# Fitting a nanobody to an MqsR family toxin

An asparagine sits in a loop of the *Enterococcus* type II toxin-antitoxin system MqsR family toxin, offering hydrogen bonds through both its side chain and its backbone. Here we follow a nanobody modelled against that loop and the nearby helices. None of these binders has been made or tested, so every structure and outcome is a prediction.

Target: MVNAKPIDKKKIVKTFLVQLKTEVRAGNFRVIKRKSESRDYLREFGWTPSNFFDFLCENLTYEDWLNGPVNDLNGTPGNIWEFGKHINGIEFYIKIKEYSGVKCLSFHEARKPCVYHLKGK

Starting nanobody: QVQLVQSGGGLVQAGGSLRLSCAASVRIIFLQGIGWYRQAPGKQRELVADIESLDKINYADSGKGRFTISRDNAKNTVYLQMNRLKPEDTAVYYCHALWGYRGTTEAWGQGTQVTVSS

The two are predicted to dock like this:
Amino acid sequence: MVNAKPIDKKKIVKTFLVQLKTEVRAGNFRVIKRKSESRDYLREFGWTPSNFFDFLCENLTYEDWLNGPVNDLNGTPGNIWEFGKHINGIEFYIKIKEYSGVKCLSFHEARKPCVYHLKGK
Amino acid sequence: QVQLVQSGGGLVQAGGSLRLSCAASVRIIFLQGIGWYRQAPGKQRELVADIESLDKINYADSGKGRFTISRDNAKNTVYLQMNRLKPEDTAVYYCHALWGYRGTTEAWGQGTQVTVSS
């Protein structure tokens, strides 16, 4: 849904970021490893899944939002959220699924420039 | 597991310039921090400059305005450009890197001598 005013979207994203912190504190997180991905970025950073979610909780703001919430296209319950973040001069793409906890579905260098719809607002 | 190989350094007259290089065995975009320390005889090792995660750059007062830290991600290398060198800058310069979340692992380069003659 993209009809919401920017202030309404900001509140929606901020609410998710609070829920993200709640789920991480409760231990309800994991990172999905896909063999089709050519690079294991958590391993490259020397991060455990817990470290990765701690990083997200400490550093994501609503300005990093790219898209979501949207339904998972595979028909399963839950919401998909997408964020971008520059780390050491490289733009990273982050995809999180929210359903009875949080799962990182993607964490990799962005393949095209990300568009930050809420930056500066 | 992070290995740092330094190059550059040497003897230079006061007022001159040098550029130090440090190549890392991992891509530097994955480091929590990378930078330079120096140690003069009889003194404690001190920070000169570093680049921390999320692109925060710090400079020690002793070289501020004269030294510039930079990186080249494609060459996996960090540089220290030192201008208007003074005899007081004479020291062994060490590349230093932090790896892992919040920098739980550290590595040091082999060191390179910088000598500034008057």

Numbering runs sequentially along each chain, with no antibody scheme. The asparagine is target N88, and the site also includes the aromatic Y41, F45, W47, F55 and F92 and the acidic E44 and E58. Mutations are always in the binder, whose variable loops are CDR1, CDR2 and CDR3. Each mutant is built on, and compared with, the best design so far, called the template.

## 1. L54→F/D55→G

In CDR2, L54 rests against target I87 and makes a backbone hydrogen bond to N88, while D55 touches target N88 and bonds to the G89 backbone. The modelled interface deteriorates. The new phenylalanine adds contact with target F55, but glycine only grazes N88, so the loss may outweigh the gain.

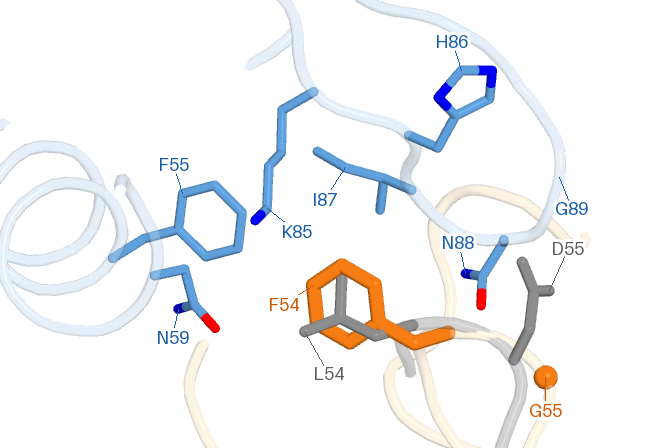
L54→F/D55→G, with old side chains in gray, new in orange, and target residues including F55, I87 and N88 in blue. Dashes in these pictures mark polar contacts in a single prediction; the text follows the consensus of the predictions, so the two can differ.

## 2. R27→N/F30→V

In CDR1, R27 lies near the similarly charged target R39, and F30 sits against target Y41, E44 and F45. Predicted affinity increases, and this mutant becomes the template. V30 still meets E44 and F45, while binder I28 and S53 gain backbone hydrogen bonds to target N88. Relief of charge repulsion may help, as may the smaller valine.

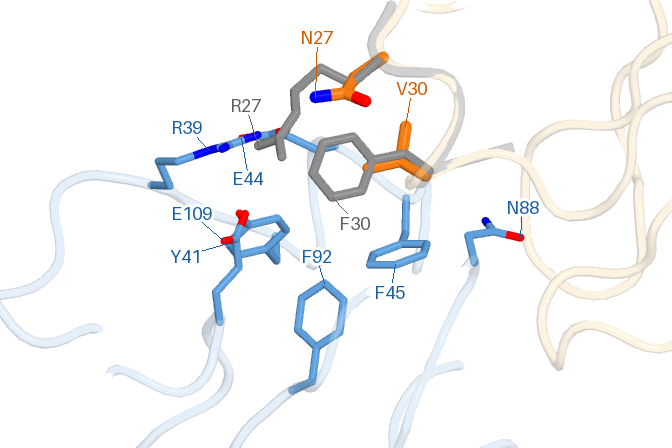
R27→N/F30→V beside target R39, Y41, E44 and F45.

## 3. S53→D/R102→A

S53 in CDR2 bonds backbone to backbone with target N88, and R102 in CDR3 forms a salt bridge with target E58. The mutant is far inferior by the score, with no reliable binding pose. Removing the bridge and adding negative charge could both hurt at a site bearing several acids.

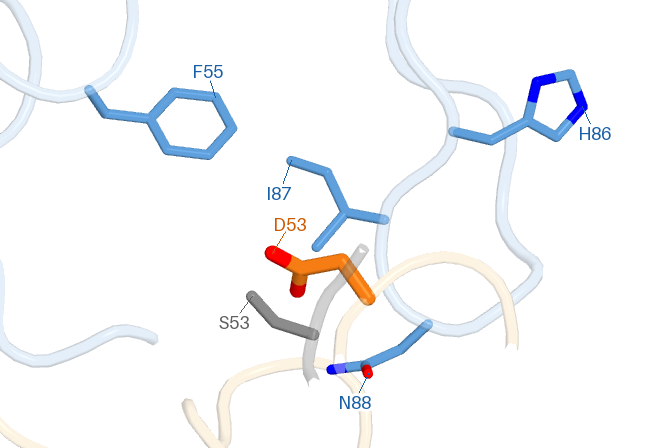
S53→D laid onto the template's pose, near target F55, I87 and N88.

## 4. I29→Q/L54→Y

I29 in CDR1 touches target I90 and bonds through its backbone to N88, while L54 contacts target F55 and N59. Predicted affinity decreases sharply. Q29 adds a hydrogen bond to target N88, but binder I28, S53 and R71 lose bonds to it. Y54 trades its partners for N88, suggesting a disturbed fit around the loop.

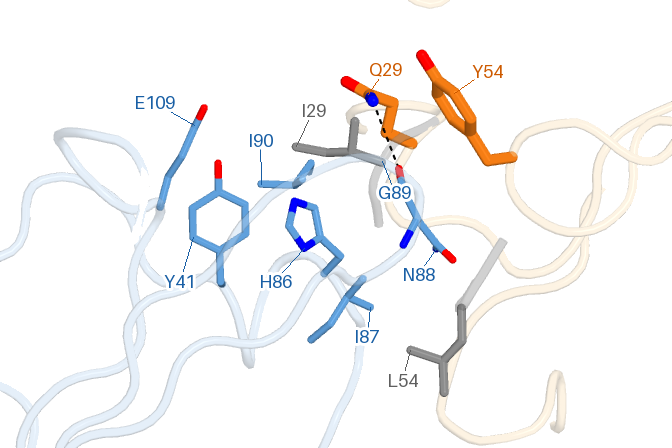
I29→Q/L54→Y around target I87, N88 and I90.

## 5. V30→I/S53→P/Y101→A

V30 touches target E44 and F45, and S53 bonds to target N88. Y101 in CDR3 lies against target W47, N51, D54 and F55, hydrogen bonding to E58 and the F55 backbone. The modelled interface deteriorates severely, leaving the pose uncertain. Alanine removes a well-connected ring and proline restricts the backbone, and either could be responsible.

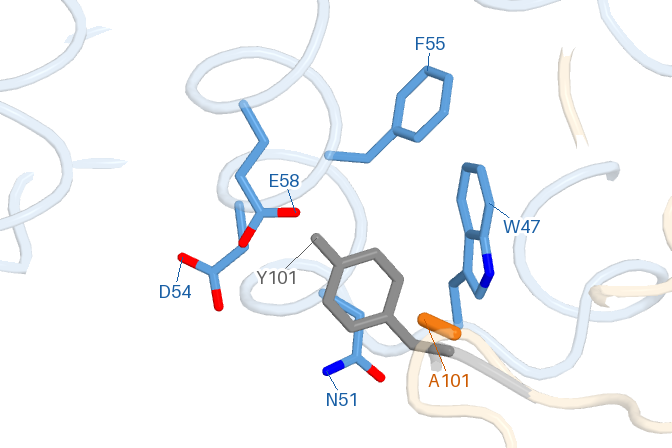
Y101→A overlaid on the template's pose, with target W47, F55 and E58.

## 6. V30→Y/S53→R/W99→Q

V30 meets target E44 and F45, and S53 holds the target N88 backbone. W99 in CDR3 covers target E44, F45 and G46 and bonds to the E44 backbone. By the score, this mutant is far inferior. It cannot be placed confidently, perhaps because the broad tryptophan ring disappears while two small residues become bulky.

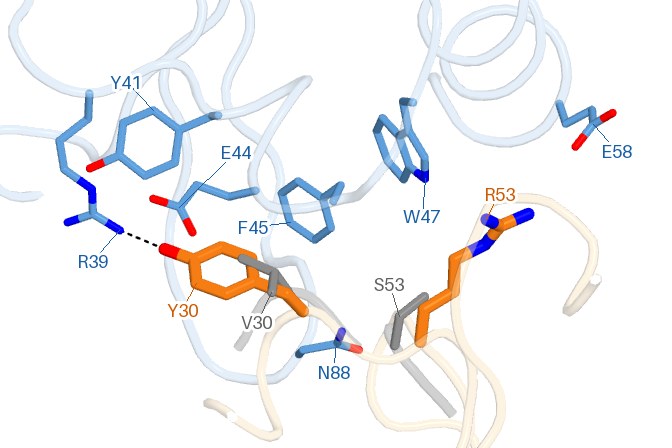
V30→Y/S53→R with target E44, F45, W47 and N88.

## 7. D55→F/G100→R/Y101→E

D55 contacts target N88 and G89, G100 shares a backbone hydrogen bond with target F45, and Y101 spans the target patch around W47 and E58. Predicted affinity decreases steeply, and no dependable pose emerges. Glutamate may repel target D54 and E58, and arginine may not fit where glycine does.

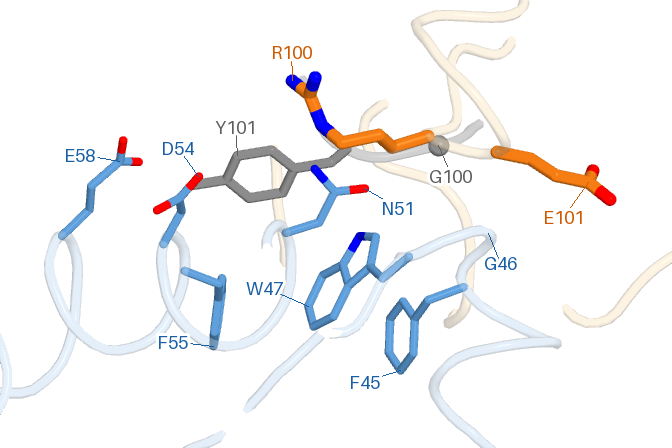
G100→R/Y101→E laid onto the template's pose, near target F45, D54 and E58.

## 8. V30→F/L54→N/W99→Y

V30 and W99 share target E44 and F45, while L54 leans on target F55 and N59. The result is much inferior by the score, and its placement is unresolved. Since the starting design accommodates F30, suspicion falls more on the polar N54 or the smaller ring of Y99.

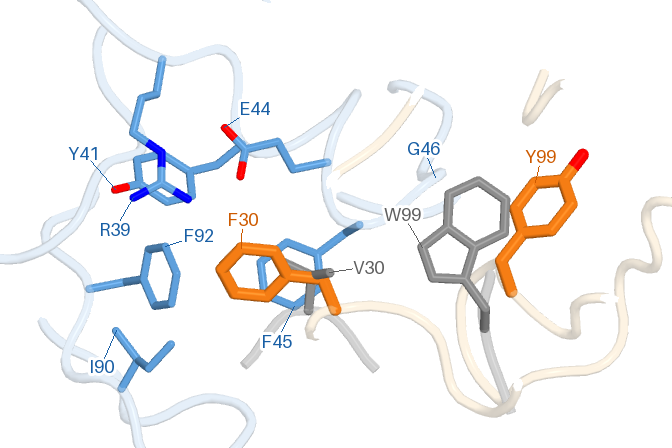
V30→F/W99→Y beside target Y41, E44, F45 and G46.

## 9. L31→D/S53→N

L31 in CDR1 and S53 both use their backbones to bond with target N88. The modelled interface deteriorates greatly, with no convincing pose. Both replacements could in principle keep those bonds, so the contacts do not explain the result.

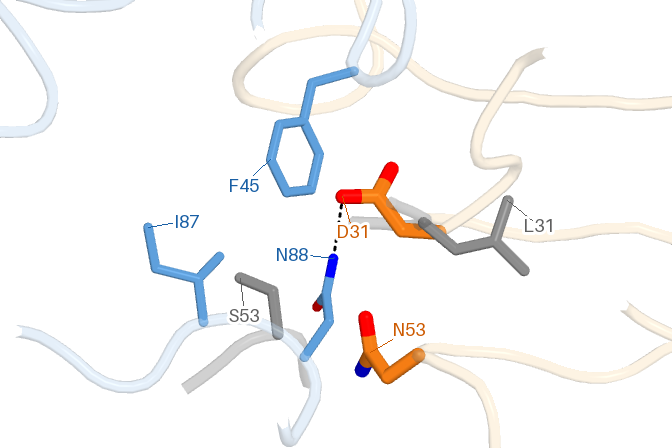
L31→D/S53→N near target F45, I87 and N88.

## 10. N27→L/L31→V

N27 just brushes target R39, and L31 makes its backbone bond to target N88. Predicted affinity decreases. V31 keeps that bond, but binder R71 and Y101 lose bonds to the target backbone, and W99 loses its packing against target E44. The mutations may shift how the whole nanobody sits.

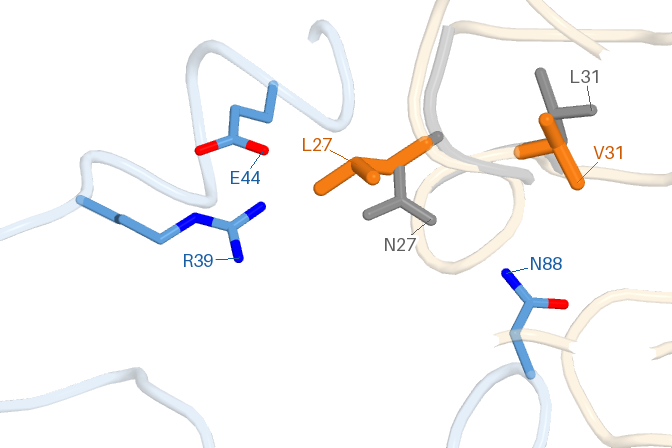
N27→L/L31→V with target R39, E44 and N88.

## 11. I28→M/S53→T/D55→E

I28 and S53 make backbone bonds to target N88, while D55 contacts target N88 and G89. This combination is far inferior by the score. M28 and E55 find no lasting partner, and T53 touches N88 without the bond. A looser hold on the loop is the likely cause.

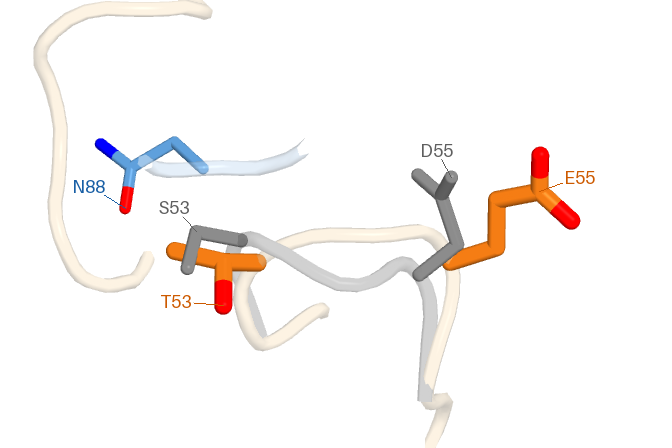
S53→T/D55→E at target N88, with the template laid onto the mutant's pose.

## 12. I29→F/S53→I/K56→R

I29 contacts target N88 and I90, S53 bonds to target N88, and K56 in CDR2 has no regular partner. The modelled interface improves, and all three mutations enter the template.

F29 keeps its backbone bond and extends to target Y41 and F92. I53 exchanges serine's bond for packing against target W47 and I87. Binder L54 gains target K85, I87 and a backbone bond to N88, although binder I28 and R71 each give up a bond to N88. Better coverage of hydrophobic surface probably explains the gain, but no mutation is isolated.

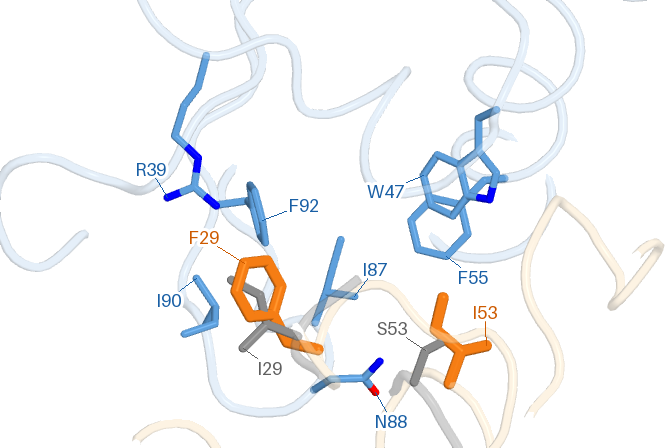
I29→F/S53→I among target W47, I87, I90 and F92.

## 13. F29→M/E52→P/L54→M

F29 touches target Y41, N88, I90 and F92. E52 in CDR2 skims target N88, and L54 meets target F55, N59, K85, I87 and N88. Predicted affinity is essentially unchanged, so the template stays. M29 retains target I90, F92 and the N88 bond, and M54 retains target F55 and K85. New contacts from binder I53 and R71 may offset the losses.

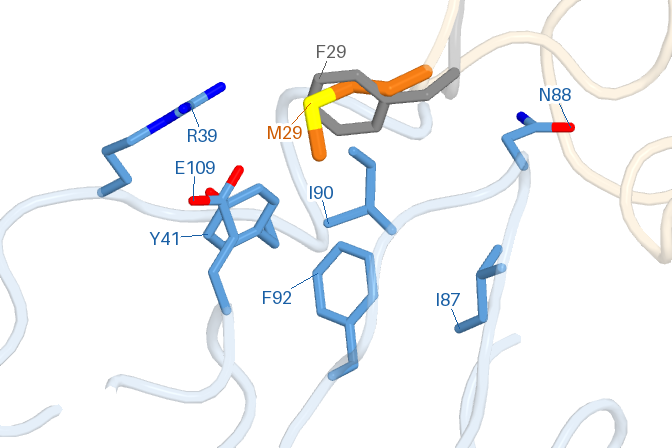
F29→M beside target Y41, I90 and F92.

## 14. V30→F/W99→N

V30 touches target E44 and F45, while W99 covers target F45 and G46 and bonds to the E44 backbone. The modelled interface deteriorates badly. F30 regains target Y41, but N99 hardly reaches target F45. Losing the tryptophan's surface and hydrogen bond seems the likelier cause.

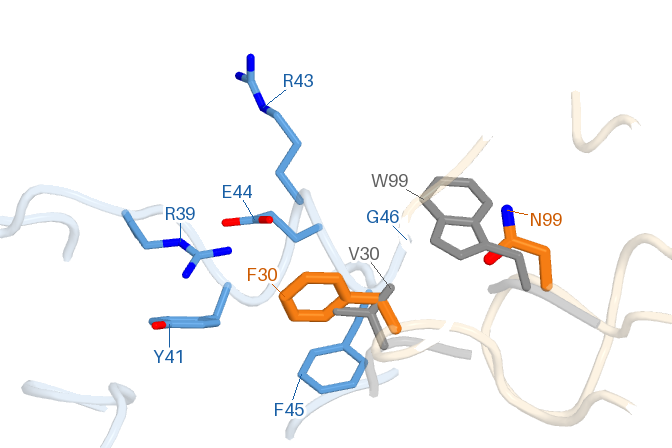
V30→F/W99→N with target Y41, E44, F45 and G46.

## 15. L54→P/Y101→F

L54 packs around target F55 and I87 and bonds to N88, while Y101 combines ring packing with hydrogen bonds to target F55 and E58. A large decrease in predicted affinity follows. F101 keeps the packing but, lacking a hydroxyl, loses the bonds. P54, with no backbone NH, merely touches target N88, and binder I53 leaves target W47 and I87. Both mutations plausibly contribute.

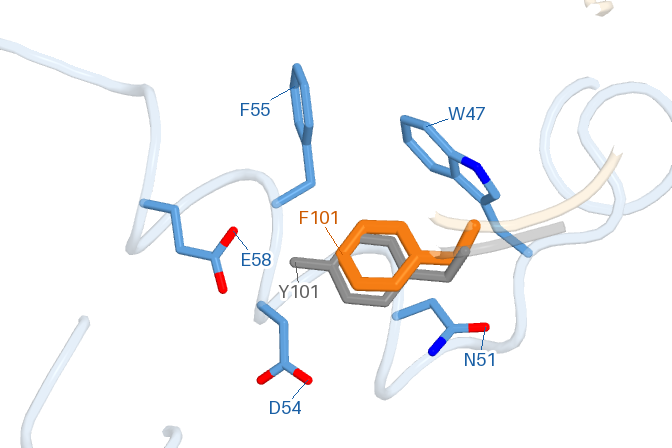
Y101→F against target W47, N51, D54, F55 and E58.

## 16. I28→V/E52→R

I28 and E52 each make only glancing contact with target N88. The mutant is superior by the score and becomes the template. V28 has no consistent partner, R52 still only grazes N88, and binder Y101 loses its bond to the target F55 backbone. These contacts leave the gain unexplained.

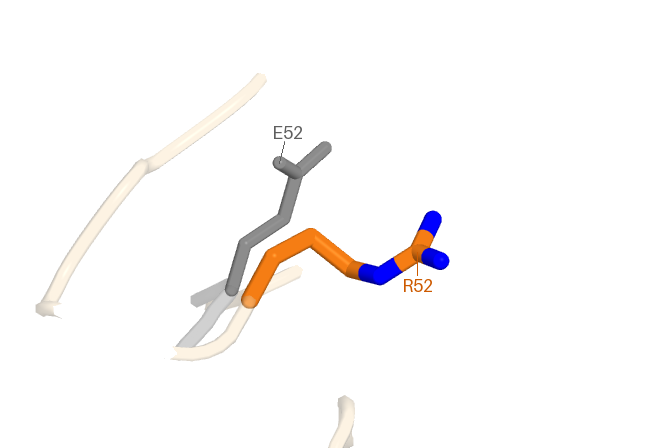
E52→R, with no target residue near enough to draw.

## What this target wants

Mutant 16 is the best design overall, far superior to the start by the score. It carries R27→N/I28→V/I29→F/F30→V/E52→R/S53→I/K56→R, and its interface is predicted with confidence.

Final nanobody: QVQLVQSGGGLVQAGGSLRLSCAASVNVFVLQGIGWYRQAPGKQRELVADIRILDRINYADSGKGRFTISRDNAKNTVYLQMNRLKPEDTAVYYCHALWGYRGTTEAWGQGTQVTVSS

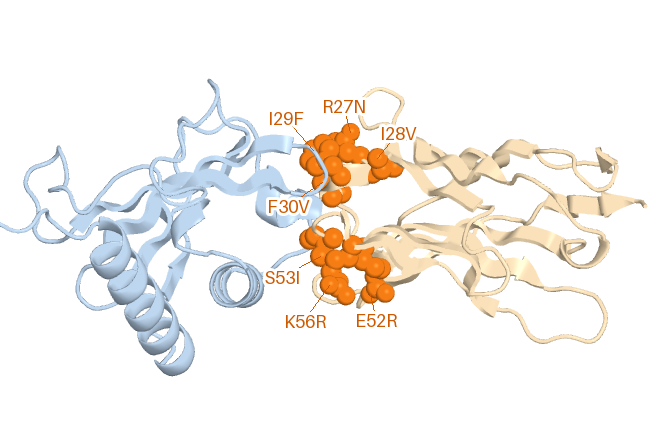
The final complex, with the target pale blue, the binder pale orange and side chains that differ from the start as orange spheres.

Because mutations always come in groups, preferences at single positions are inferences. The predictions favor surrounding target N88 with hydrogen bonds, from the backbones of binder F29, L31 and L54 and from framework R71 and N73. Around these they favor hydrophobic packing: phenylalanine at binder position 29, a compact valine at 30, isoleucine at 53 and leucine at 54, with methionine apparently tolerated at 29 and 54.

In CDR3, they favor keeping the large ring of W99 and the small G100 against target F45, with the Y101 ring on target W47 and F55. The Y101 hydroxyl and the positive R102 both engage target E58. The predictions weigh against shrinking the CDR3 aromatics, putting polar residues or proline at 53 or 54, and placing positive charge beside target R39.